Q: How does a binder grip a mostly helical surface where greasy and aromatic side chains lie among charged and polar ones?

A: It has to cover the nonpolar parts while leaving the polar groups a partner or access to water. Here the target is a phage protein from Bacteroidota and the binder is a nanobody. Every structure and outcome that follows is a computer prediction, with nothing measured.

Q: I have the two sequences, each numbered straight through, without an antibody numbering scheme.

Target: MKSNTKIKLEDAINNAEHYIEQMLLMDDKKLSKHLILFRIQMEMAYKQKNFEAYELLYEYEKQVFTAIIRKDKTLMSMKGKGD

Starting nanobody: QVQLQESGGGLVQAGGSLRLSCAASERIPDDYAVGWFRQAPGREREFLAQITWELGLTYYAESVKDRTTISRDNAKNTVYLEMNNLNADDTGIYFCAATRSWVTSSPSNYDYWGQGTQVTVSS

A model of the two together, with the target as the first chain:
């Protein structure tokens, strides 16, 4: 019998590009704030022994980090081309 | 102090669909999530879905995820629940609720609750 957590993690991974694209539209301050919010949410989930939430939140935090990296690469490319 | 108001309930035919709205009285803070629950008479509240306000991350109960969609419109300060292929077991009072705990199905983690809207599915 498959774990419900494993199935939900697969869904989060499969939807990652959708969420990353939405994050790319956010300003840098809001995106950085979400890293802090995810860490707070993970701590809350751990204290509540909600380990399904902990794992899902960790996956989403990785997606925020990916979005930050992509924004940084885009900015460096634009500056390197004279903007 | 956030007040939540559900709307869109009523009588629906089996096999039909519902679309519920949850309007908030004030701007929902960025660190909040909104969930939907339902309660049939004599039963405990059942989690259906949650959406985080700022990023729109969704979390569904497995029993309904194949026919249920939660969404939000940040400009209208409103969260929506759509559910298709209704049957008599979907009859009950539907509640929206707000929480600062993401990815939670436990009613005890929700701080603010609406008054509920009745959905009745006829055969």
């Amino acid at each position: 019998m498959k774990s419900n957590t494993k199935i939900k993690l697969e869904d989060a991974i499969n939807n990652a590009e959708h969420y990353i694209e939405q994050m790319l539209l956010m300003d840098d301050k809001k995106l950085s704030k979400h890293l802090i919010l995810f860490r707070i949410q993970m701590e809350m989930a751990y204290k509540q022994k909600n380990f399904e939430a902990y794992e899902l939140l960790y996956e989403y935090e990785k997606q925020v980090f990916t979005a930050i990296i992509r924004k940084d690469k885009t900015l460096m490319s634009m500056k390197g081309k004279g903007d | 102090q956030v007040q939540l108001q559900e709307s869109g309930g009523g009588l629906v035919q089996a096999g039909g669909s519902l679309r519920l709205s949850c309007a908030a009285s004030e701007r929902i803070p960025d660190d909040y999530a909104v969930g939907w629950f339902r309660q049939a008479p004599g039963r405990e509240r059942e989690f259906l879905a949650q959406i985080t306000w700022e990023l729109g991350l969704t979390y569904y109960a497995e029993s309904v995820k194949d026919r249920t969609t939660i969404s939000r419109d940040n400009a209208k300060n409103t969260v929506y629940l759509e559910m298709n292929n209704l049957n008599a077991d979907d009859t009950g009072i539907y509640f929206c609720a707000a929480t600062r705990s993401w990815v939670t199905s436990s009613p005890s983690n929700y701080d603010y609750w609406g008054q509920g809207t009745q959905v009745t599915v006829s055969s």

Each step makes swaps in the baseline, the best nanobody so far. What do Y59->W and R100->H do?

A: Predicted binding is weaker. In CDR2, Y59 lies against the target's K8, E52 and L56 and hydrogen-bonds to E52. Tryptophan lacks the hydroxyl and keeps only L56. In CDR3, H100 retains the backbone hydrogen bond to the target's Q41 and adds M44, so the loss at 59 is the likelier cause.

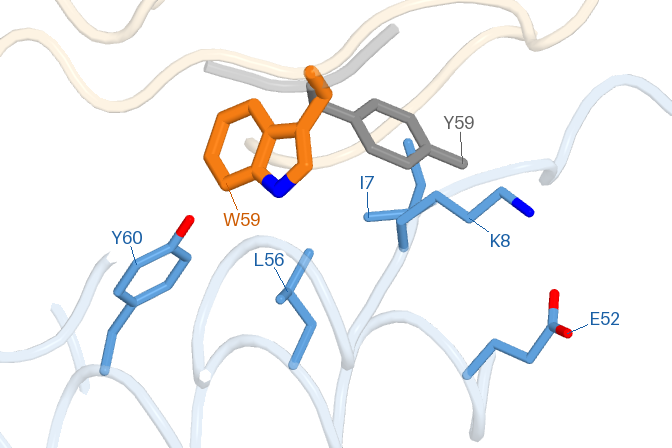
Y59->W beside the target's K8, E52 and L56, with the old side chain gray, the new one orange and target residues blue. Throughout, dashed lines are the polar contacts of just the one model drawn; some don't hold up in repeat predictions, and the text doesn't count them.

Q: What about A33->G with S101->A?

A: Computed binding goes down. CDR1 position 33 makes no lasting contact either way. In CDR3, S101 grazes the target's Q41, M44 and Q48, and alanine no longer reaches Q48. Elsewhere, the binder's E54 loses its salt bridge to the target's K30, which may account for the drop.

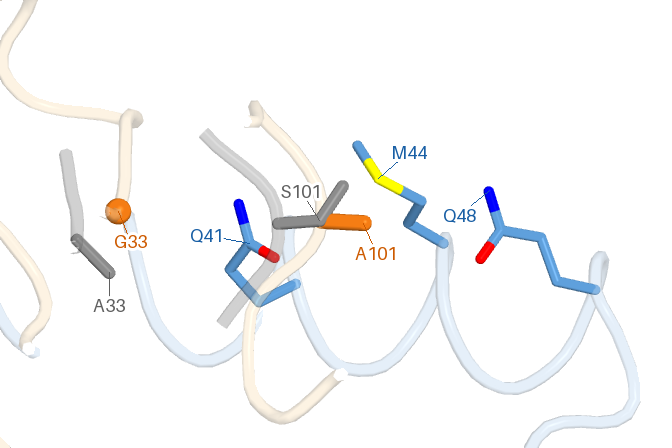
S101->A and A33->G, shown with the target's Q41, M44 and Q48.

Q: And D31->N with N109->D?

A: Predicted affinity is lower. CDR1 residue 31 still rests on the target's L37, CDR3 residue 109 still brushes Q48, and the binder's V103 even gains the target's L56. A negative charge has moved between loops, but the contacts don't explain the decline.

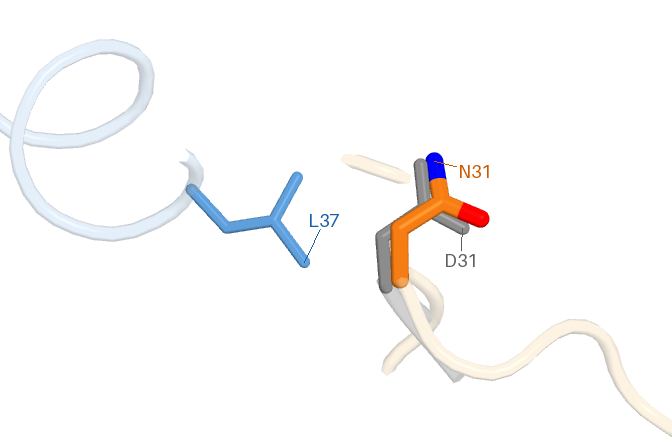
D31->N next to the target's L37.

Q: Suppose D31->N comes with G56->V.

A: The predicted effect is negative. N31 only skims the target's L37 and Q41, and CDR2 position 56 loses its light touch on Y19. The binder's D30 and V103 gain packing on the target's K33 and L56, respectively. Glycine allows backbone shapes that valine resists, so loop strain is possible, though D31->N is common to this step and the previous one.

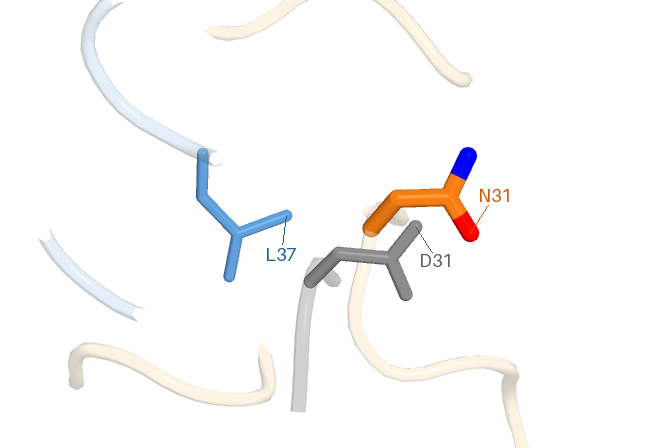
D31->N and the target's L37.

Q: How do A33->G and V103->F fare?

A: Predicted binding is stronger, and both swaps enter the baseline. In CDR3, V103 touches the target's A53 and L57 and makes a backbone hydrogen bond to N50. Phenylalanine loses that bond in this model but spreads across A53, L56, L57 and Y60. A broad ring plausibly covers this nonpolar patch better. G33 still has no steady contact, though an indirect contribution remains possible.

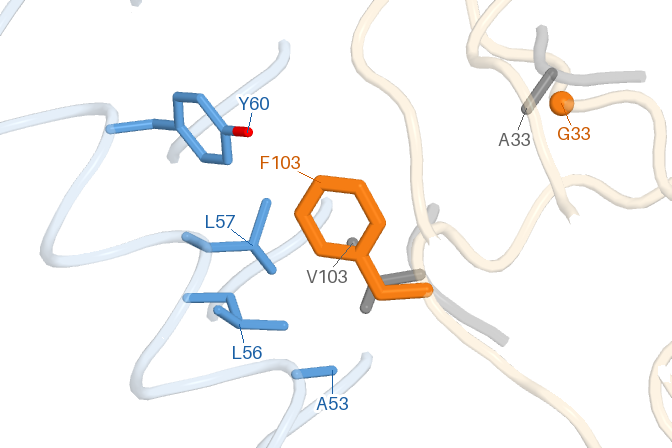
V103->F and A33->G, with the target's A53, L56, L57 and Y60.

Q: What happens with L55->A and L57->R in CDR2?

A: Computed binding falls sharply, and no reliable bound arrangement emerges. In the baseline, the binder's L55 sits on the target's M23, H34 and F38, and its L57 on Y19, F38 and Y60. Shrinking one leucine and replacing the other with a charged residue probably undermines this greasy contact.

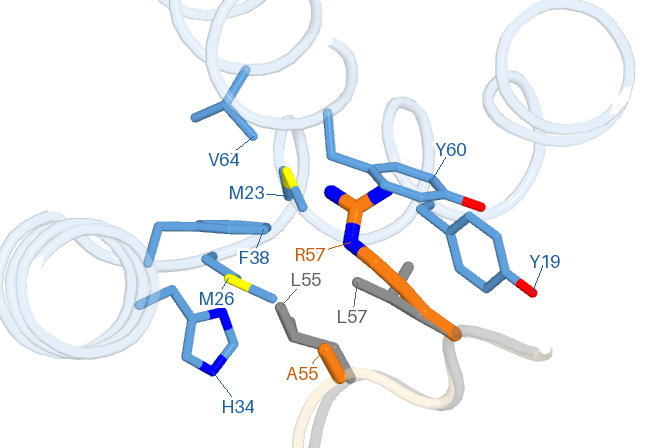
L57->R and L55->A laid onto the earlier design's pose, near the target's Y19, M23, H34, F38 and Y60.

Q: And R100->L with T104->L in CDR3?

A: Predicted affinity is far lower, with the nanobody's placement uncertain. Beforehand, R100 bonds to the target's Q41 through its backbone and T104 just brushes N50. Leucine could in principle make the same backbone bond, so these contacts offer no clear explanation.

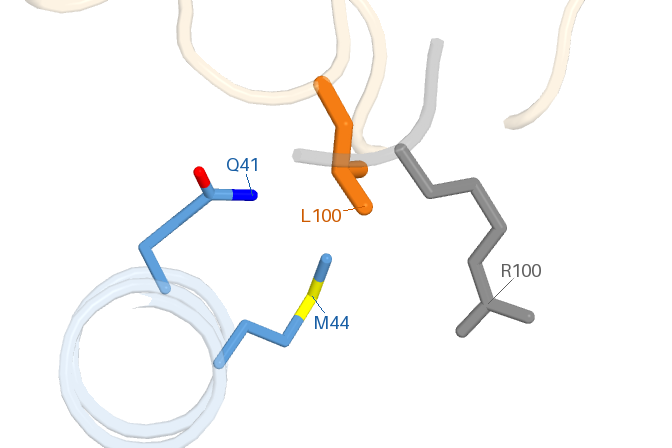
R100->L beside the target's Q41 and M44.

Q: What comes of S101->T with F103->V?

A: Predicted binding is much weaker. In this baseline S101 hydrogen-bonds to the target's Q48, and threonine trades that for packing on M44. Valine at 103 keeps the target's A53 and L57 but gives up L56 and Y60, while the binder's Y59 also leaves L56. The nonpolar patch seems less well covered.

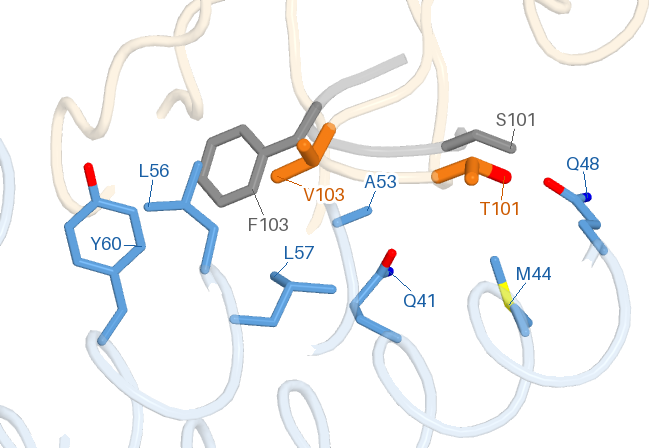
F103->V and S101->T, with the target's M44, Q48, A53, L56, L57 and Y60.

Q: And if F103->V is paired with T58->I?

A: The predicted effect is strongly negative. Valine touches the target's A53, L56 and L57 and makes the backbone bond to N50, but misses Y60. In CDR2, I58 loses threonine's faint contact with the target's Y19, and Y59 lets go of L56 and its hydrogen bond to E52. Both steps that restore valine suggest the ring matters, though neither isolates it.

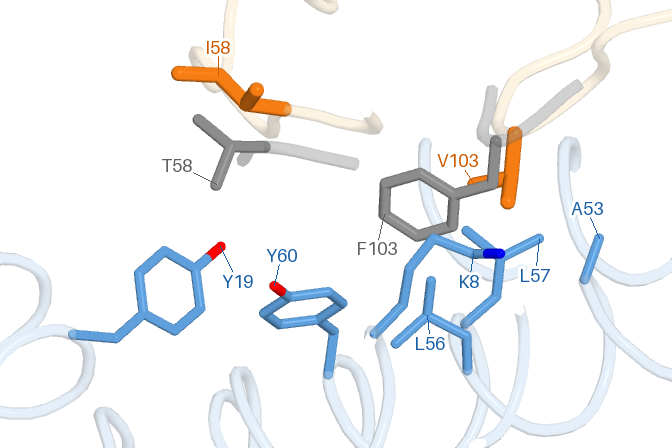
F103->V and T58->I, with the target's Y19, A53, L56, L57 and Y60.

Q: What do L55->Y and L57->V do?

A: Computed binding goes down steeply. Y55 shifts from the target's M23, H34 and F38 to M26, H34 and L37. V57 keeps the target's Y19 and Y60 but also loses F38. Tyrosine may fit poorly and valine may be too short, since neither now covers that ring.

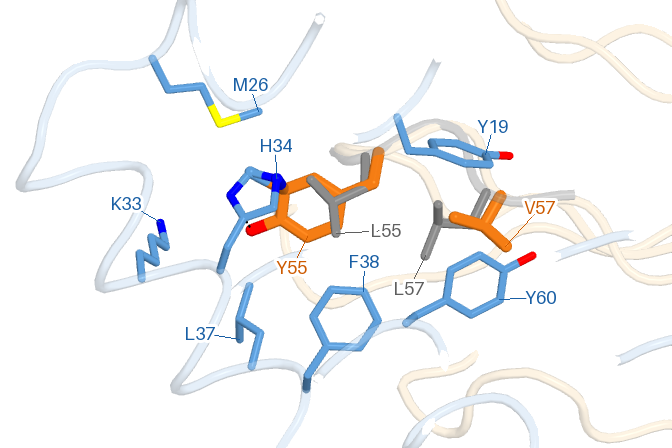
L55->Y and L57->V among the target's Y19, M26, H34, L37, F38 and Y60.

Q: How about E54->L with G56->V?

A: Predicted affinity drops. Leucine at CDR2 position 54 stays against the target's H34 but cannot keep glutamate's salt bridge to K30. G56 makes a backbone hydrogen bond to the target's Y19 in this baseline, and valine loses contact. Either polar loss could matter.

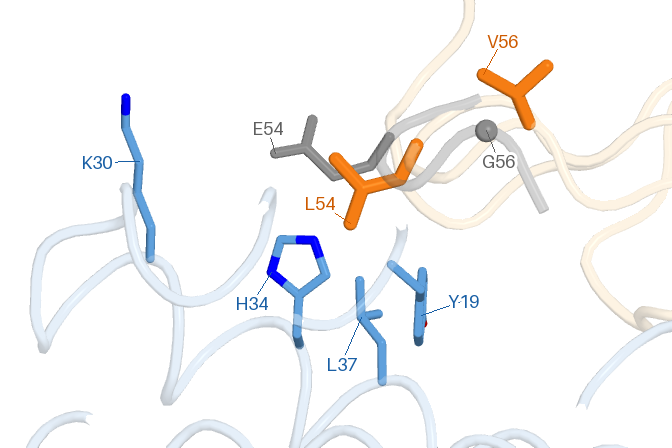
E54->L and G56->V near the target's Y19, K30 and H34.

Q: What is the result of V34->I, T58->P and S101->A?

A: Computed binding goes up, and all three are carried forward. P58 settles against the target's Y19, which threonine only grazed; proline stacks well on aromatic rings and may stiffen CDR2. CDR1 residue 34 has no steady contact before or after. A101 surrenders the hydrogen bond to the target's Q48 and skims Q41 and M44. Elsewhere, the binder's D31 gains the target's L37, L55 gains M26, and framework E62 forms a salt bridge to K8. No single swap can claim the credit.

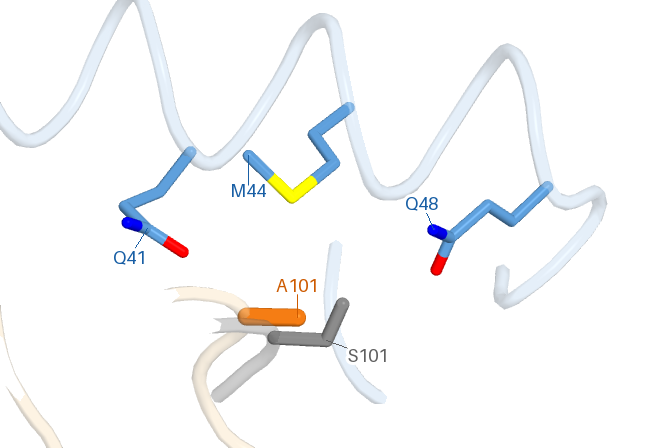
S101->A with the target's Q41, M44 and Q48.

Q: And L57->I, F103->Y and N109->R?

A: Predicted binding weakens greatly. I57 holds the target's Y19 and Y60 but loses F38, as valine did. Y103 keeps phenylalanine's contacts, now including the backbone bond to the target's N50, and R109 leans on Q48 more than asparagine did. Branching close to the backbone may suit 57 poorly, or the new hydroxyl may be costly on a greasy patch.

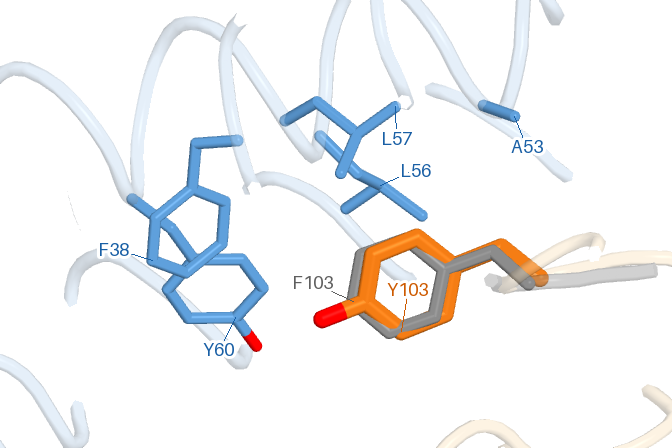
F103->Y beside the target's F38, A53, L56, L57 and Y60.

Q: What about L57->W with N109->H?

A: Predicted affinity is higher, and this pair joins the baseline. W57 keeps the target's Y19, F38 and Y60 and extends to M23 and V64, although the binder's L55 loses F38. The large, flat indole appears to suit this wide aromatic and aliphatic surface. H109 rests against the target's Q48, which asparagine only brushed.

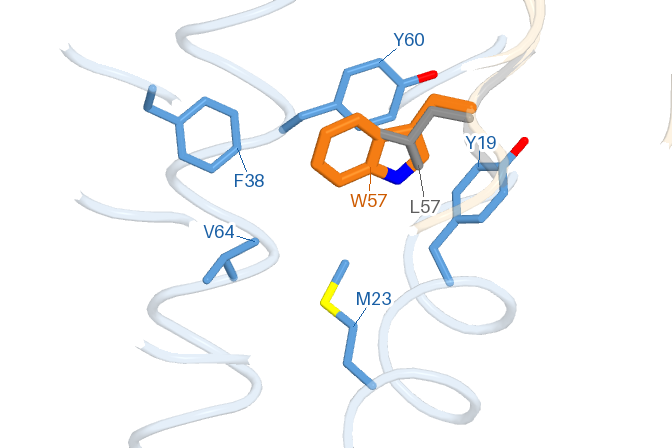
L57->W among the target's Y19, M23, F38, Y60 and V64.

Q: How do D30->S, E54->D and T99->S fare?

A: Computed binding is about the same, so the baseline stays. In CDR1, S30 loses the salt bridge to the target's K33 and grazes L37. The shorter D54 gives up the target's K30 and M26 but hydrogen-bonds to H34. CDR3 position 99 stays out of steady contact. The binder's R27 also no longer sits near the like-charged target K30. These salt bridges may be worth little, or their loss may be offset.

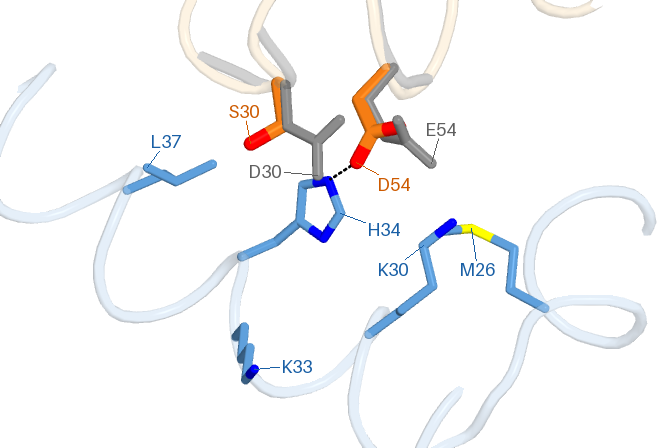
E54->D and D30->S with the target's M26, K30, K33, H34 and L37.

Q: And L55->I with G56->T?

A: The predicted effect is negative. Isoleucine keeps leucine's contacts with the target's M23, M26 and H34, and T56 skims Q22 as well as Y19. However, the binder's D31 loses the target's L37, and E54 loses M26. Two side chains branched near the backbone may shift the loop.

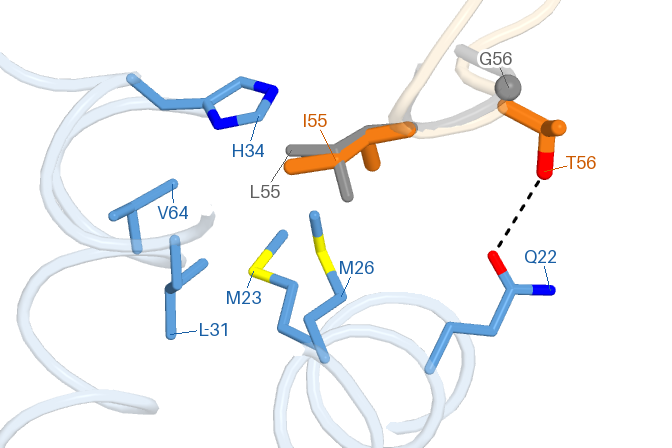
L55->I and G56->T near the target's Q22, M23, M26 and H34.

Q: What do P29->S and H109->N do?

A: Predicted affinity is essentially unchanged, and neither swap is kept. CDR1 position 29 has no steady contact, N109 replaces packing on the target's Q48 with a hydrogen bond, and the binder's D31 loses the target's L37. Histidine seems dispensable, which points to W57 as the likelier source of their earlier joint gain.

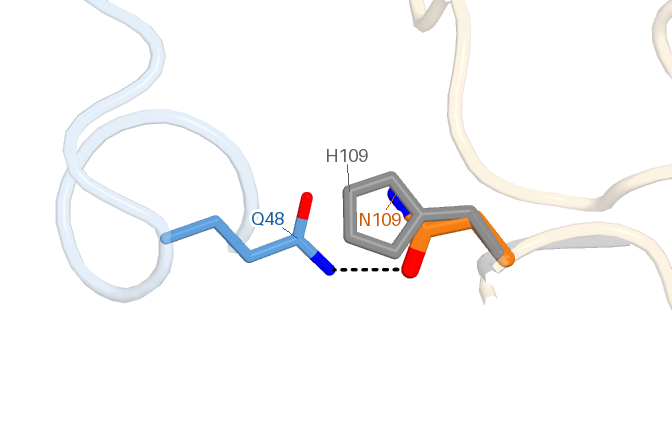
H109->N beside the target's Q48.

Q: What about L55->A, Y59->K and F103->L?

A: Predicted binding is far weaker, with no trustworthy model of the complex. In the baseline, L55 covers the target's M23, M26 and H34, Y59 engages K8, E52 and L56, and F103 spans A53, L56, L57 and Y60. Losing bulk or a ring at all three probably removes too much packing, but their shares cannot be separated.

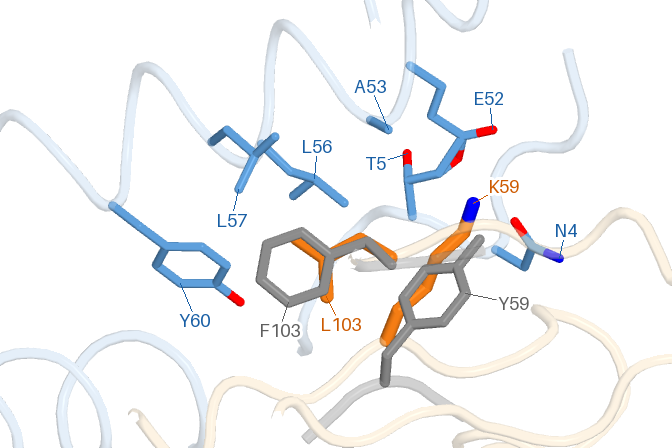
F103->L and Y59->K, with the target's E52, A53, L56, L57 and Y60.

Q: Which design comes out best overall?

A: The baseline carrying A33->G, V34->I, L57->W, T58->P, S101->A, V103->F and N109->H. Its predicted binding is far stronger than the starting nanobody's, and its interface is modelled with confidence.

Final nanobody: QVQLQESGGGLVQAGGSLRLSCAASERIPDDYGIGWFRQAPGREREFLAQITWELGWPYYAESVKDRTTISRDNAKNTVYLEMNNLNADDTGIYFCAATRAWFTSSPSHYDYWGQGTQVTVSS

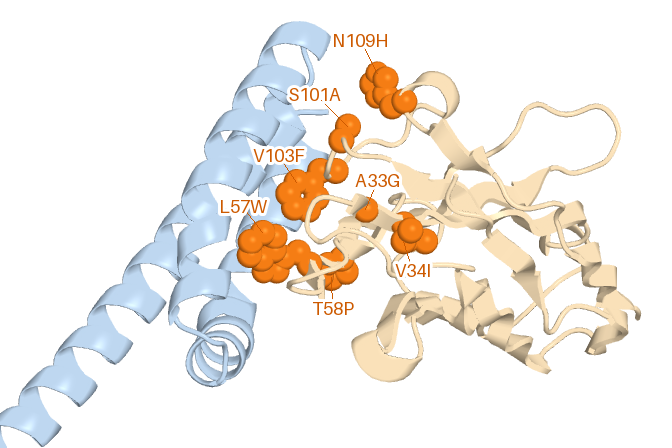
The whole final complex, with the target pale blue, the binder pale orange and side chains that differ from the start as orange spheres.

Q: So what does this target want from a binder?

A: The predictions favor broad nonpolar coverage from CDR2 and CDR3. That means tryptophan at binder position 57 for the target's Y19, M23, F38, Y60 and V64, phenylalanine at 103 for A53, L56, L57 and Y60, and leucine at 55 for M23, M26 and H34. The binder's W102, never varied, lies between them on the target's L37, F38, Q41 and L57.

Around this core, they favor tyrosine at 59 to bond with the target's E52, proline at 58 against Y19, and glycine at 56. Backbone bonds from binder positions 100 and 102 hold the target's Q41. The salt bridges from 30 and 54, and histidine at 109, look more negotiable.

Designs fare worse in the predictions with branched residues replacing G56, smaller residues or tyrosine replacing F103, valine, isoleucine or arginine at 57, or replacements for L55, Y59, D31 or R100. Since swaps always come in groups, these preferences are inferences from combinations.